Engineer: The target is a thiol-disulfide isomerase/thioredoxin from Oxalobacteraceae, possibly just one domain, and the binder is an antibody Fv, numbered sequentially along each chain.

Target: MPVLIIDNENRPQLAQILAEDGWVVACLCAAWCGSCREYQTSFTALAHRHPDTRFVWIDIEDQADLMDDLDVDNFPTLLIQRGQIVTFLGPVELDLRLAERIFLAQHTKNPAELAADAFSTAERRKWQSNGNLVLRLQNSASKMSAE

Starting design: VH: EVQLVQSGPELKKPGASVKVSCKASGYTFTENKINWVRQAPGQGLEWMGWIQTSNSKTTYADDFKGRFVFSLDTSVSTAYLQISSLKAEDTAVYYCERRREDNNWGQGTLVTVSS VL: DIQVTQSPSSLSASVGDRVTITCITSTDKKDELNWYQQKPGKVPKLLISGASILEPGVPSRFSGSGSGTDFTLTISSLQPEDVATYYCLQISLRSSTFGQGTKVEIK

A model of the two together, with the target as the first chain:
């Protein structure tokens, strides 16, 4: 599958995947970031190797209403989520092989293991409140509907 | 083709106000920040801050908090820099700048403050 | 705010010389470091993004290197058209900071 570049028209597609307890791998970047542009080839290759998972590209400045309060210090940053559980959130200085190792370390766990890991440390608990795309998509949709 | 076209040069007296415009074309205006950069005569570049065009949020560098105000009119794809209580040291070229996959600069606007 | 120290403030070199300009940043966070060229009376032009990525149309004699807090712009063989002031820029989500600039002249 091609990488889905998130915009205001396709956010419902991302929300649907997560509502169905699906896997999402997001690369968080900004258009001015040269390191991100260089990484894009590796991320696309990773997406082709794992067609059962949705790989998305989020420019956090273009999607500021969705992402602007997430504390991301470095680009590129990888966010991996299954359904309502954020399984990884962190900066990546990666070739394809290291990113794939991180993904498979999450993807091979069962739901009980994922849930246990998600709440195992203070950092991982912060991922659930701060990085959770389900919550962020819901909050963004609420603001648009209130008009 | 992306273009940033700024308003013409301004000659002002100390204490007056000035508003510099930066009209964007060739892209979707609400997708980016617009940066403002100052260059006094014979001096280096100074980042003044940015305005997020999707929501009007601003950030100002420390030296530019106060008399410098960024604003937008999205209906005409234009960003503004307003400087109040002008001082002689505000004499400079003011640039607007866009950063994406490419990098785009306005042509600069000379503001001269002279008694 | 992040501080950026650029050196030297000026230099004079002969055509064909290797020229090196440095920027040191106040934080080792992985931020983007860009290099700009500004010729007299012109707007700045982006040369290098991401510390080392040469922008399209920029001659191959320009290169960038460095990581962490120490960054270098190199002109491998100075040409007459390279007379300009060079700036580094550190970019983060929340702010940007230019170095003080380096004026390059031909002697």
């Amino acid at each position: 599958m091609p990488v889905l570049i998130i915009d205001n028209e396709n956010r419902p597609q991302l929300a649907q995947i997560l509502a169905e307890d699906g896997w999402v791998v997001a690369c968080l970047c900004a258009a001015w970031c040269g390191s991100c542009r260089e990484y894009q080839t590796s991320f696309t290759a990773l997406a082709h190797r794992h067609p059962d998972t949705r790989f998305v590209w989020i420019d956090i400045e273009d999607q500021a209403d969705l992402m602007d309060d997430l504390d991301v210090d470095n680009f590129p940053t990888l966010l991996i989520q299954r359904g309502q559980i954020v399984t990884f959130l962190g900066p990546v200085e990666l070739d394809l092989r290291l990113a794939e190792r991180i993904f498979l370390a999450q993807h091979t766990k069962n739901p009980a293991e994922l849930a246990a890991d998600a709440f195992s440390t203070a950092e991982r608990r912060k991922w659930q409140s701060n990085g959770n795309l389900v919550l962020r998509l819901q909050n963004s949709a609420s603001k648009m509907s209130a008009e | 083709e992306v273009q940033l076209v700024q308003s013409g040069p301004e000659l002002k007296k100390p204490g007056a106000s000035v508003k510099v415009s930066c009209k964007a074309s060739g892209y979707t205006f609400t997708e980016n920040k617009i940066n403002w950069v100052r260059q006094a005569p014979g001096q280096g570049l100074e980042w003044m801050g940015w305005i997020q065009t999707s929501n009007s949020k601003t950030t100002y560098a420390d030296d530019f908090k106060g008399r410098f105000v960024f604003s937008l009119d999205t209906s005409v794809s234009t960003a503004y820099l307003q400087i109040s209580s002008l001082k002689a040291e505000d004499t400079a070229v003011y640039y607007c700048e866009r950063r994406r996959e490419d990098n785009n600069w306005g042509q600069g606007t000379l503001v001269t403050v002279s008694s | 705010d992040i501080q950026v120290t650029q050196s030297p403030s000026s230099l004079s070199a002969s055509v064909g010389d290797r020229v090196t300009i440095t920027c040191i940043t106040s934080t080792d966070k992985k931020d983007e470091l860009n290099w700009y060229q500004q010729k007299p009376g012109k707007v700045p032009k982006l040369l290098i993004s991401g510390a080392s990525i040469l922008e399209p149309g920029v001659p191959s004699r320009f290169s960038g290197s460095g990581s962490g807090t120490d960054f270098t712009l190199t002109i491998s063989s100075l040409q007459p058209e390279d007379v300009a002031t060079y700036y580094c820029l550190q970019i983060s989500l929340r702010s940007s900071t230019f170095g003080q600039g380096t004026k390059v002249e031909i002697k």

How does the antibody sit?

Analyst: The structures and binding effects here are all computed, not measured. Heavy R99 and light E32, with light I91, gather around target W32. Heavy K33, K57 and R100 form salt bridges to target E61, D68 and the D59/D62 pair, respectively. Light K29, K30, L93 and R94 meet the target loop from D71 to F75.

Engineer: What does heavy R99→G do?

Analyst: The arginine lies against target W32. Without it, predicted affinity is far lower, and the complex cannot be modelled reliably. Glycine removes the side chain and loosens the backbone, so the loop probably loses both its cover for the tryptophan and some of its shape.

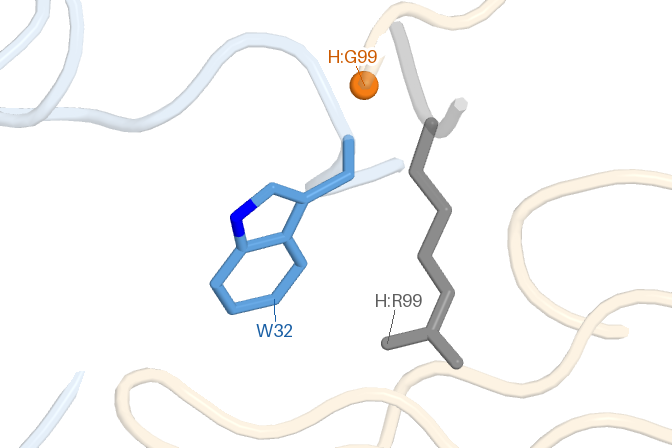
Heavy R99→G beside target W32, with the old side chain gray, the new one orange and target residues blue. The close-ups each come from a single predicted structure, whose polar contacts are dashed; the text goes by what most predictions agree on, which may be fewer bonds.

Engineer: And heavy E31→N?

Analyst: The glutamate only grazes target D62. Predicted affinity increases, making this the current lead. Asparagine also just grazes D62, and light E32 loses its hydrogen bond to target S35. The likely benefit is the removal of a negative charge beside an acidic patch.

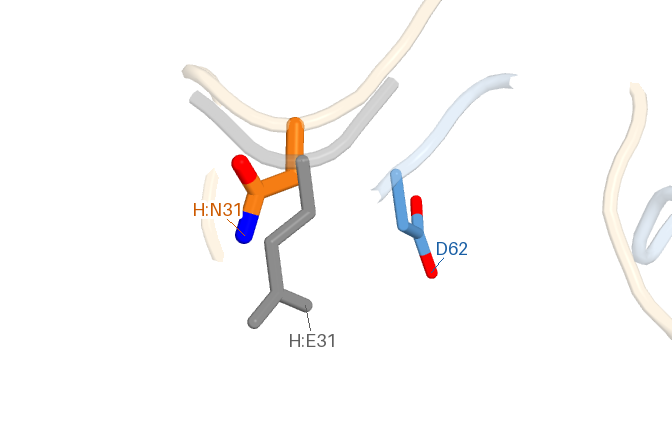
Heavy E31→N with target D62.

Engineer: How about heavy R99→G + heavy E101→R + light G50→D + light L93→F?

Analyst: Heavy R99 rests on target W32 and heavy E101 on target R37. Light G50 skims target S35, while light L93 contacts target I60, E61 and F75. The combination is far inferior by the score, with no dependable placement. R99→G has that effect alone, so we learn little about the other changes.

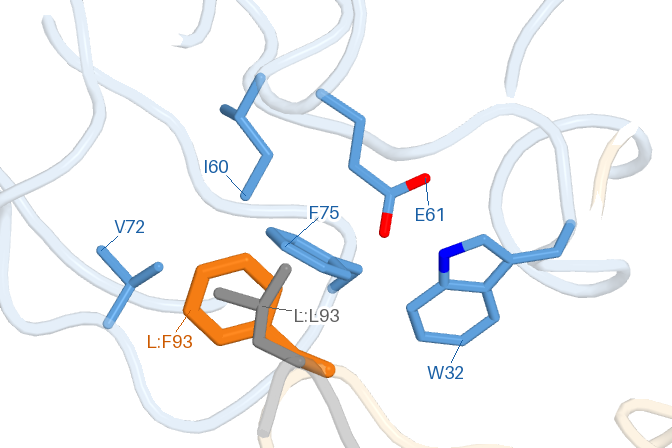
Light L93→F with target W32, I60, E61, V72 and F75.

Engineer: What about heavy R100→K + light K30→P + light L93→I + light S96→D?

Analyst: Heavy R100 touches target A31 and pairs with target D62. Light K30 hydrogen-bonds through its backbone to target N74 and pairs with target E93. Light L93 sits as before, and light S96 has no lasting contact. This step is expected to hurt. Lysine keeps the arginine's contacts, isoleucine moves to target V72 through F75, and neither proline nor aspartate engages. Heavy E101 leaves target R37, though new contacts form elsewhere. Those losses may matter, but no change is isolated.

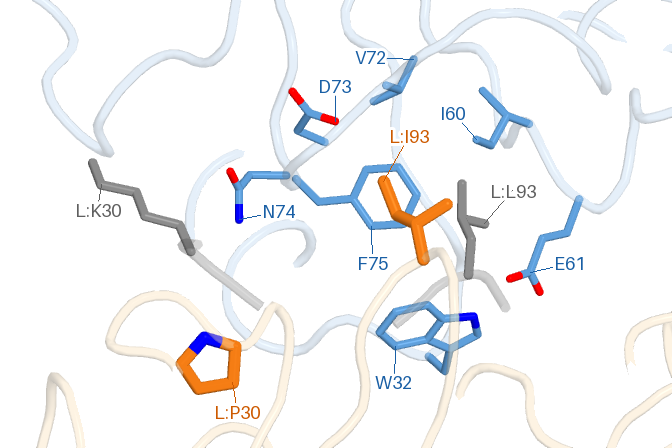
Light L93→I and light K30→P with target W32, I60, E61 and V72 through F75.

Engineer: What happens with heavy K33→Y?

Analyst: The lysine lies along target E61 and forms a salt bridge with it. Predicted affinity decreases. Tyrosine still touches E61 but cannot supply the charge, and light K30 also loses its bridge to target E93. Contact alone seems insufficient at heavy 33.

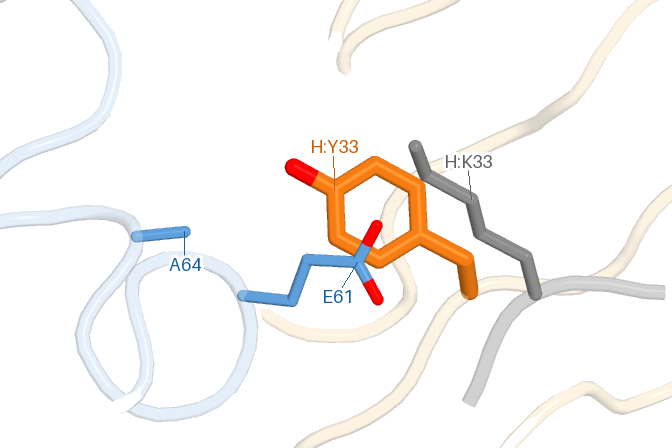
Heavy K33→Y with target E61 and A64.

Engineer: How does heavy R99→Y + heavy R100→P + light E55→L + light I91→P fare?

Analyst: Heavy R99 and light I91 flank target W32, heavy R100 meets target A31 and D62, and light E55 pairs with target R37. Predicted affinity is much lower, and no credible complex emerges. Charged partners disappear and prolines may distort both CDR3 loops, but the blame cannot be divided.

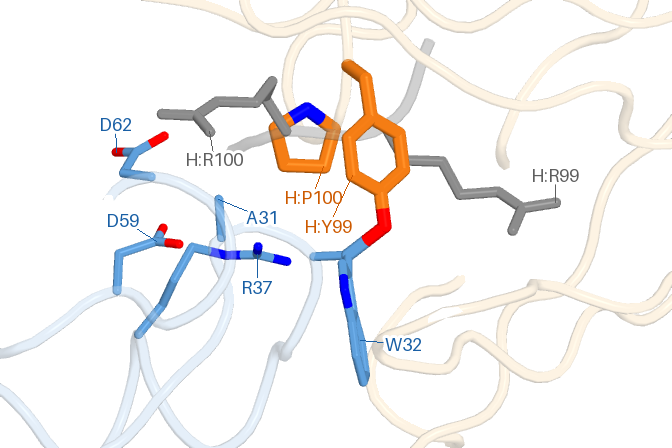
Heavy R100→P and heavy R99→Y with target A31, W32, R37, D59 and D62.

Engineer: What of heavy N32→G?

Analyst: That asparagine has no consistent contact with the target. Predicted affinity is essentially unchanged, so the current lead stays. Glycine brushes target D62, while heavy E101 slips off target R37. The asparagine side chain appears to contribute little.

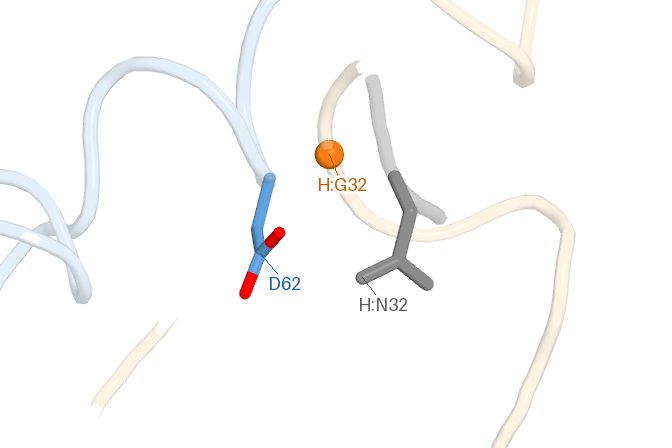
Heavy N32→G with target D62.

Engineer: And heavy R99→W + light E55→D?

Analyst: The arginine covers target W32, and the glutamate pairs with target R37. The result is far inferior by the score, without a trustworthy pose. Aromatic bulk may be no substitute for arginine's long, flexible, charged side chain, although the shorter acid could also contribute.

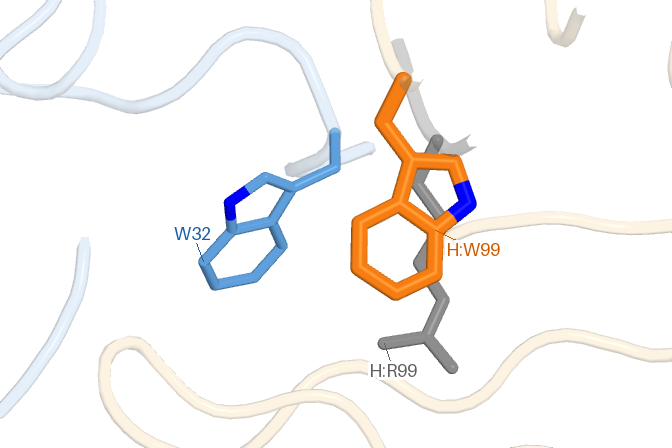
Heavy R99→W with target W32.

Engineer: What comes of light E32→L + light I91→V + light S92→I?

Analyst: Light E32 contacts target W32 and C33 and hydrogen-bonds to the backbone of target G34. Light I91 leans on W32, which light S92 just reaches. Predicted affinity decreases sharply, and the placement becomes uncertain. Leucine's side chain cannot hydrogen-bond, which may be costly, but the other changes also reshape the surface around W32.

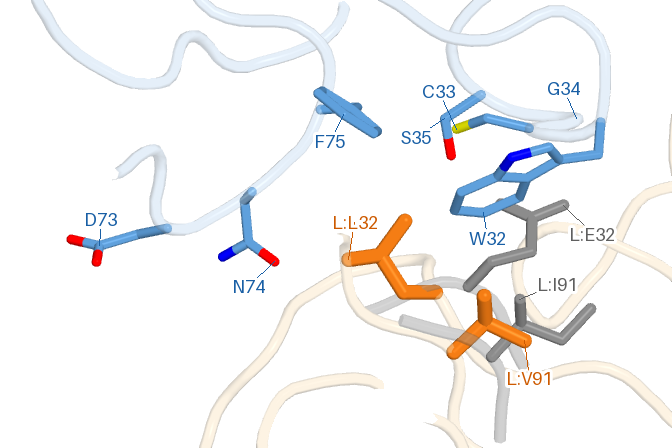
Light E32→L and light I91→V with target W32 through S35 and D73 through F75.

Engineer: How about heavy K57→R + heavy R100→I + light E55→D?

Analyst: These residues form salt bridges to target D68, D62 and R37, respectively, and heavy R100 also touches target A31. The step is expected to hurt greatly, and it yields no reliable complex. Only R100→I removes a charge, making it a plausible cause, though E55→D also appears in another large loss.

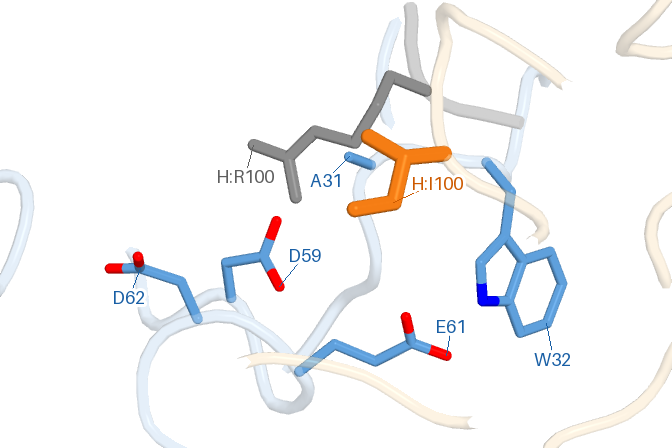
Heavy R100→I with target A31, W32, D59, E61 and D62.

Engineer: What does light D31→T + light E32→N + light L93→I do?

Analyst: Light D31 grazes target D73 and N74. Light E32 meets target W32, C33 and G34, and light L93 meets target I60, E61 and F75. Predicted affinity is higher, and this becomes the current lead. Threonine's backbone hydrogen-bonds to N74. Asparagine stays on W32 and bonds to the backbone of D73. Isoleucine keeps leucine's contacts and bonds to D73 through its own backbone, while heavy E101 leaves target R37. Shedding negative charge near D73 plausibly lets that loop settle closer, but the changes share the credit.

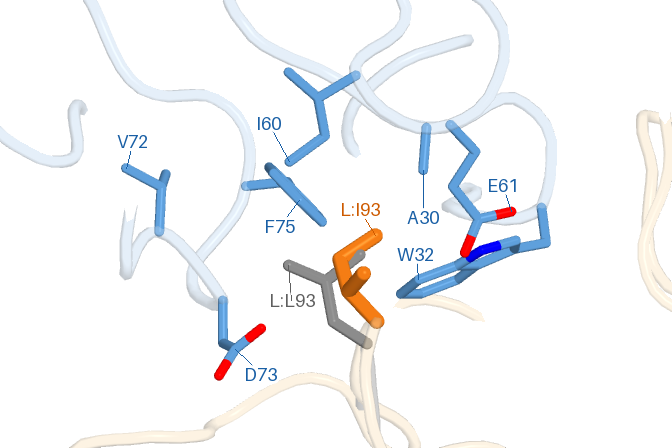
Light L93→I with target A30, W32, I60, E61, V72, D73 and F75.

Engineer: And heavy N32→G + heavy S54→R + light K30→F + light N32→E?

Analyst: Neither heavy residue holds a lasting contact. Light K30 now rests on target D73, and light N32 touches target W32 and bonds to the backbone of D73. The combination is superior by the score and becomes the current lead.

The antibody shifts. Heavy R54 reaches target A64, pairs with target D65 and hydrogen-bonds to target N8 and the backbone of target D62, despite the like charge of target R11 nearby. Backbone hydrogen bonds link heavy G32 to D62 and light F30 to target N74. The restored light E32 contacts W32 and C33 and bonds to the backbone at G34 and S35, all on the target. Heavy N31, Q52 and N55 gain contacts, while light E55 loses its bridge to target R37 and light I93 leaves target I60. The new arginine is an appealing explanation, but it is never tested alone.

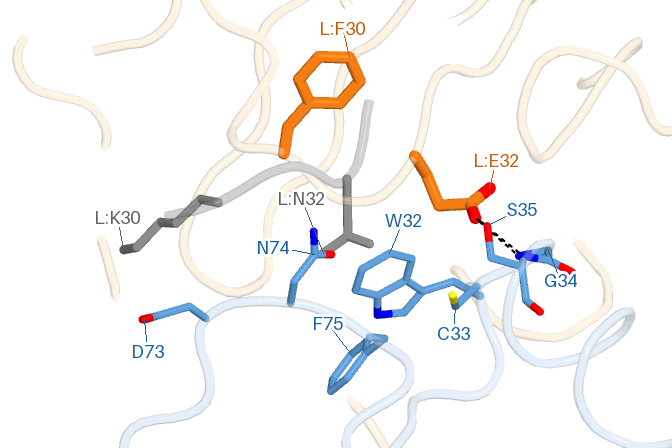
Light N32→E and light K30→F with target W32 through S35 and D73 through F75.

Engineer: What happens with heavy Q52→G + light E55→Q?

Analyst: Heavy Q52 lies against target A64, and light E55 now only skims target R37. Predicted affinity increases, so both changes enter the current lead. Neither new residue makes a lasting contact with the target, and the contacts do not explain the gain.

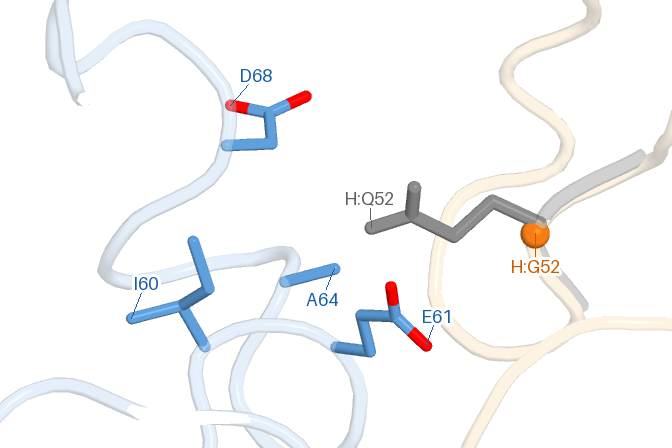
Heavy Q52→G with target I60, E61, A64 and D68.

Engineer: How does heavy G32→R + heavy E101→T fare?

Analyst: The glycine's backbone bonds to target D62, and the glutamate is back against target R37. Predicted affinity is far lower, with no convincing pose. Arginine may be too large for such a close approach, even beside an acid, or losing the glutamate near R37 may be responsible.

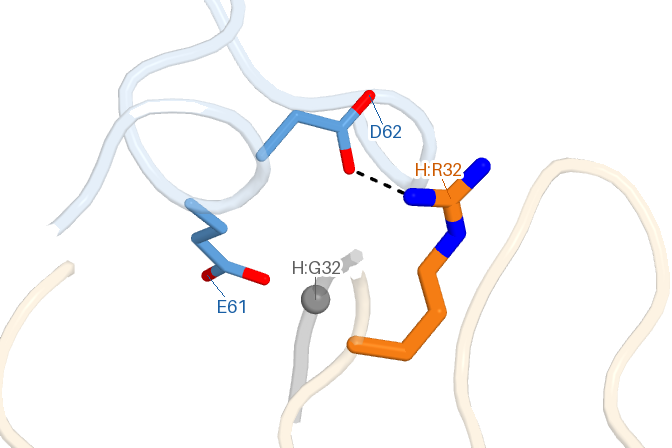
Heavy G32→R with target E61 and D62.

Engineer: What about light F30→V?

Analyst: The phenylalanine bonds through its backbone to target N74. Predicted affinity stays about level, and the current lead is kept. Valine only brushes N74, while heavy K57 gains a salt bridge to target D69. The aromatic ring seems dispensable.

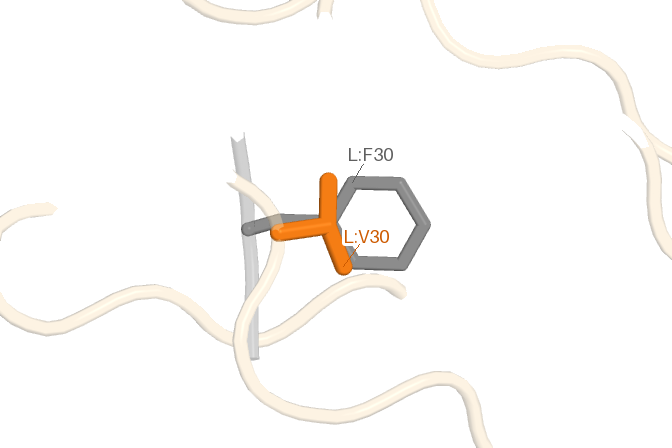
Light F30→V, with no target residue near enough to be drawn.

Engineer: Which design comes out best overall?

Analyst: The one reached with heavy Q52→G + light E55→Q: VH: EVQLVQSGPELKKPGASVKVSCKASGYTFTNGKINWVRQAPGQGLEWMGWIGTRNSKTTYADDFKGRFVFSLDTSVSTAYLQISSLKAEDTAVYYCERRREDNNWGQGTLVTVSS VL: DIQVTQSPSSLSASVGDRVTITCITSTDKFTELNWYQQKPGKVPKLLISGASILQPGVPSRFSGSGSGTDFTLTISSLQPEDVATYYCLQISIRSSTFGQGTKVEIK

Relative to the start, it carries heavy E31→N + N32→G + Q52→G + S54→R and light K30→F + D31→T + E55→Q + L93→I. Its predicted affinity is far higher, and its interface is modelled with confidence.

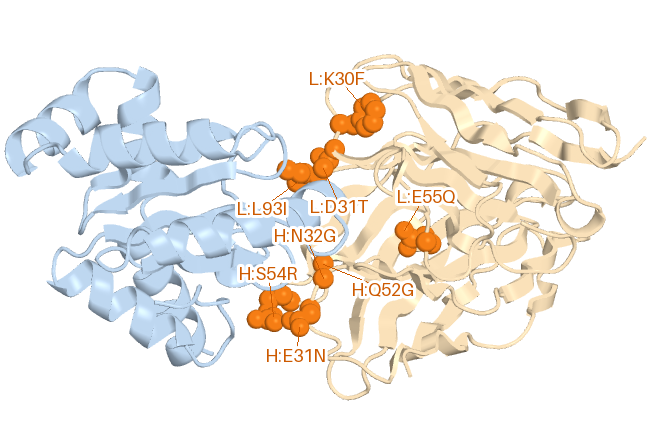
The whole final complex, with the target pale blue, the binder pale orange and side chains that differ from the start as orange spheres.

Engineer: So what does this target want from a binder?

Analyst: The predictions favor positive charge facing its acidic surface: heavy K33 at target E61, heavy R100 at target D62, heavy R54 at target D65, and light R94 at target D71 and D73. Heavy 31 does better with neutral asparagine than with glutamate.

Around target W32, they favor light T31, a polar residue at light 32 and aliphatic light I91, with light I93 along target V72 to F75. They also favor keeping heavy R99. It has no direct contact in the final model, yet every design replacing it scores far worse, so it may support the loop.

They argue against glycine at heavy 99 and against giving up the charge at heavy 33. On weaker evidence from combined changes, they also disfavor uncharged residues at heavy 100, a bulky one at heavy 32, replacing heavy E101 beside target R37, leucine at light 32 and prolines in the contacting loops.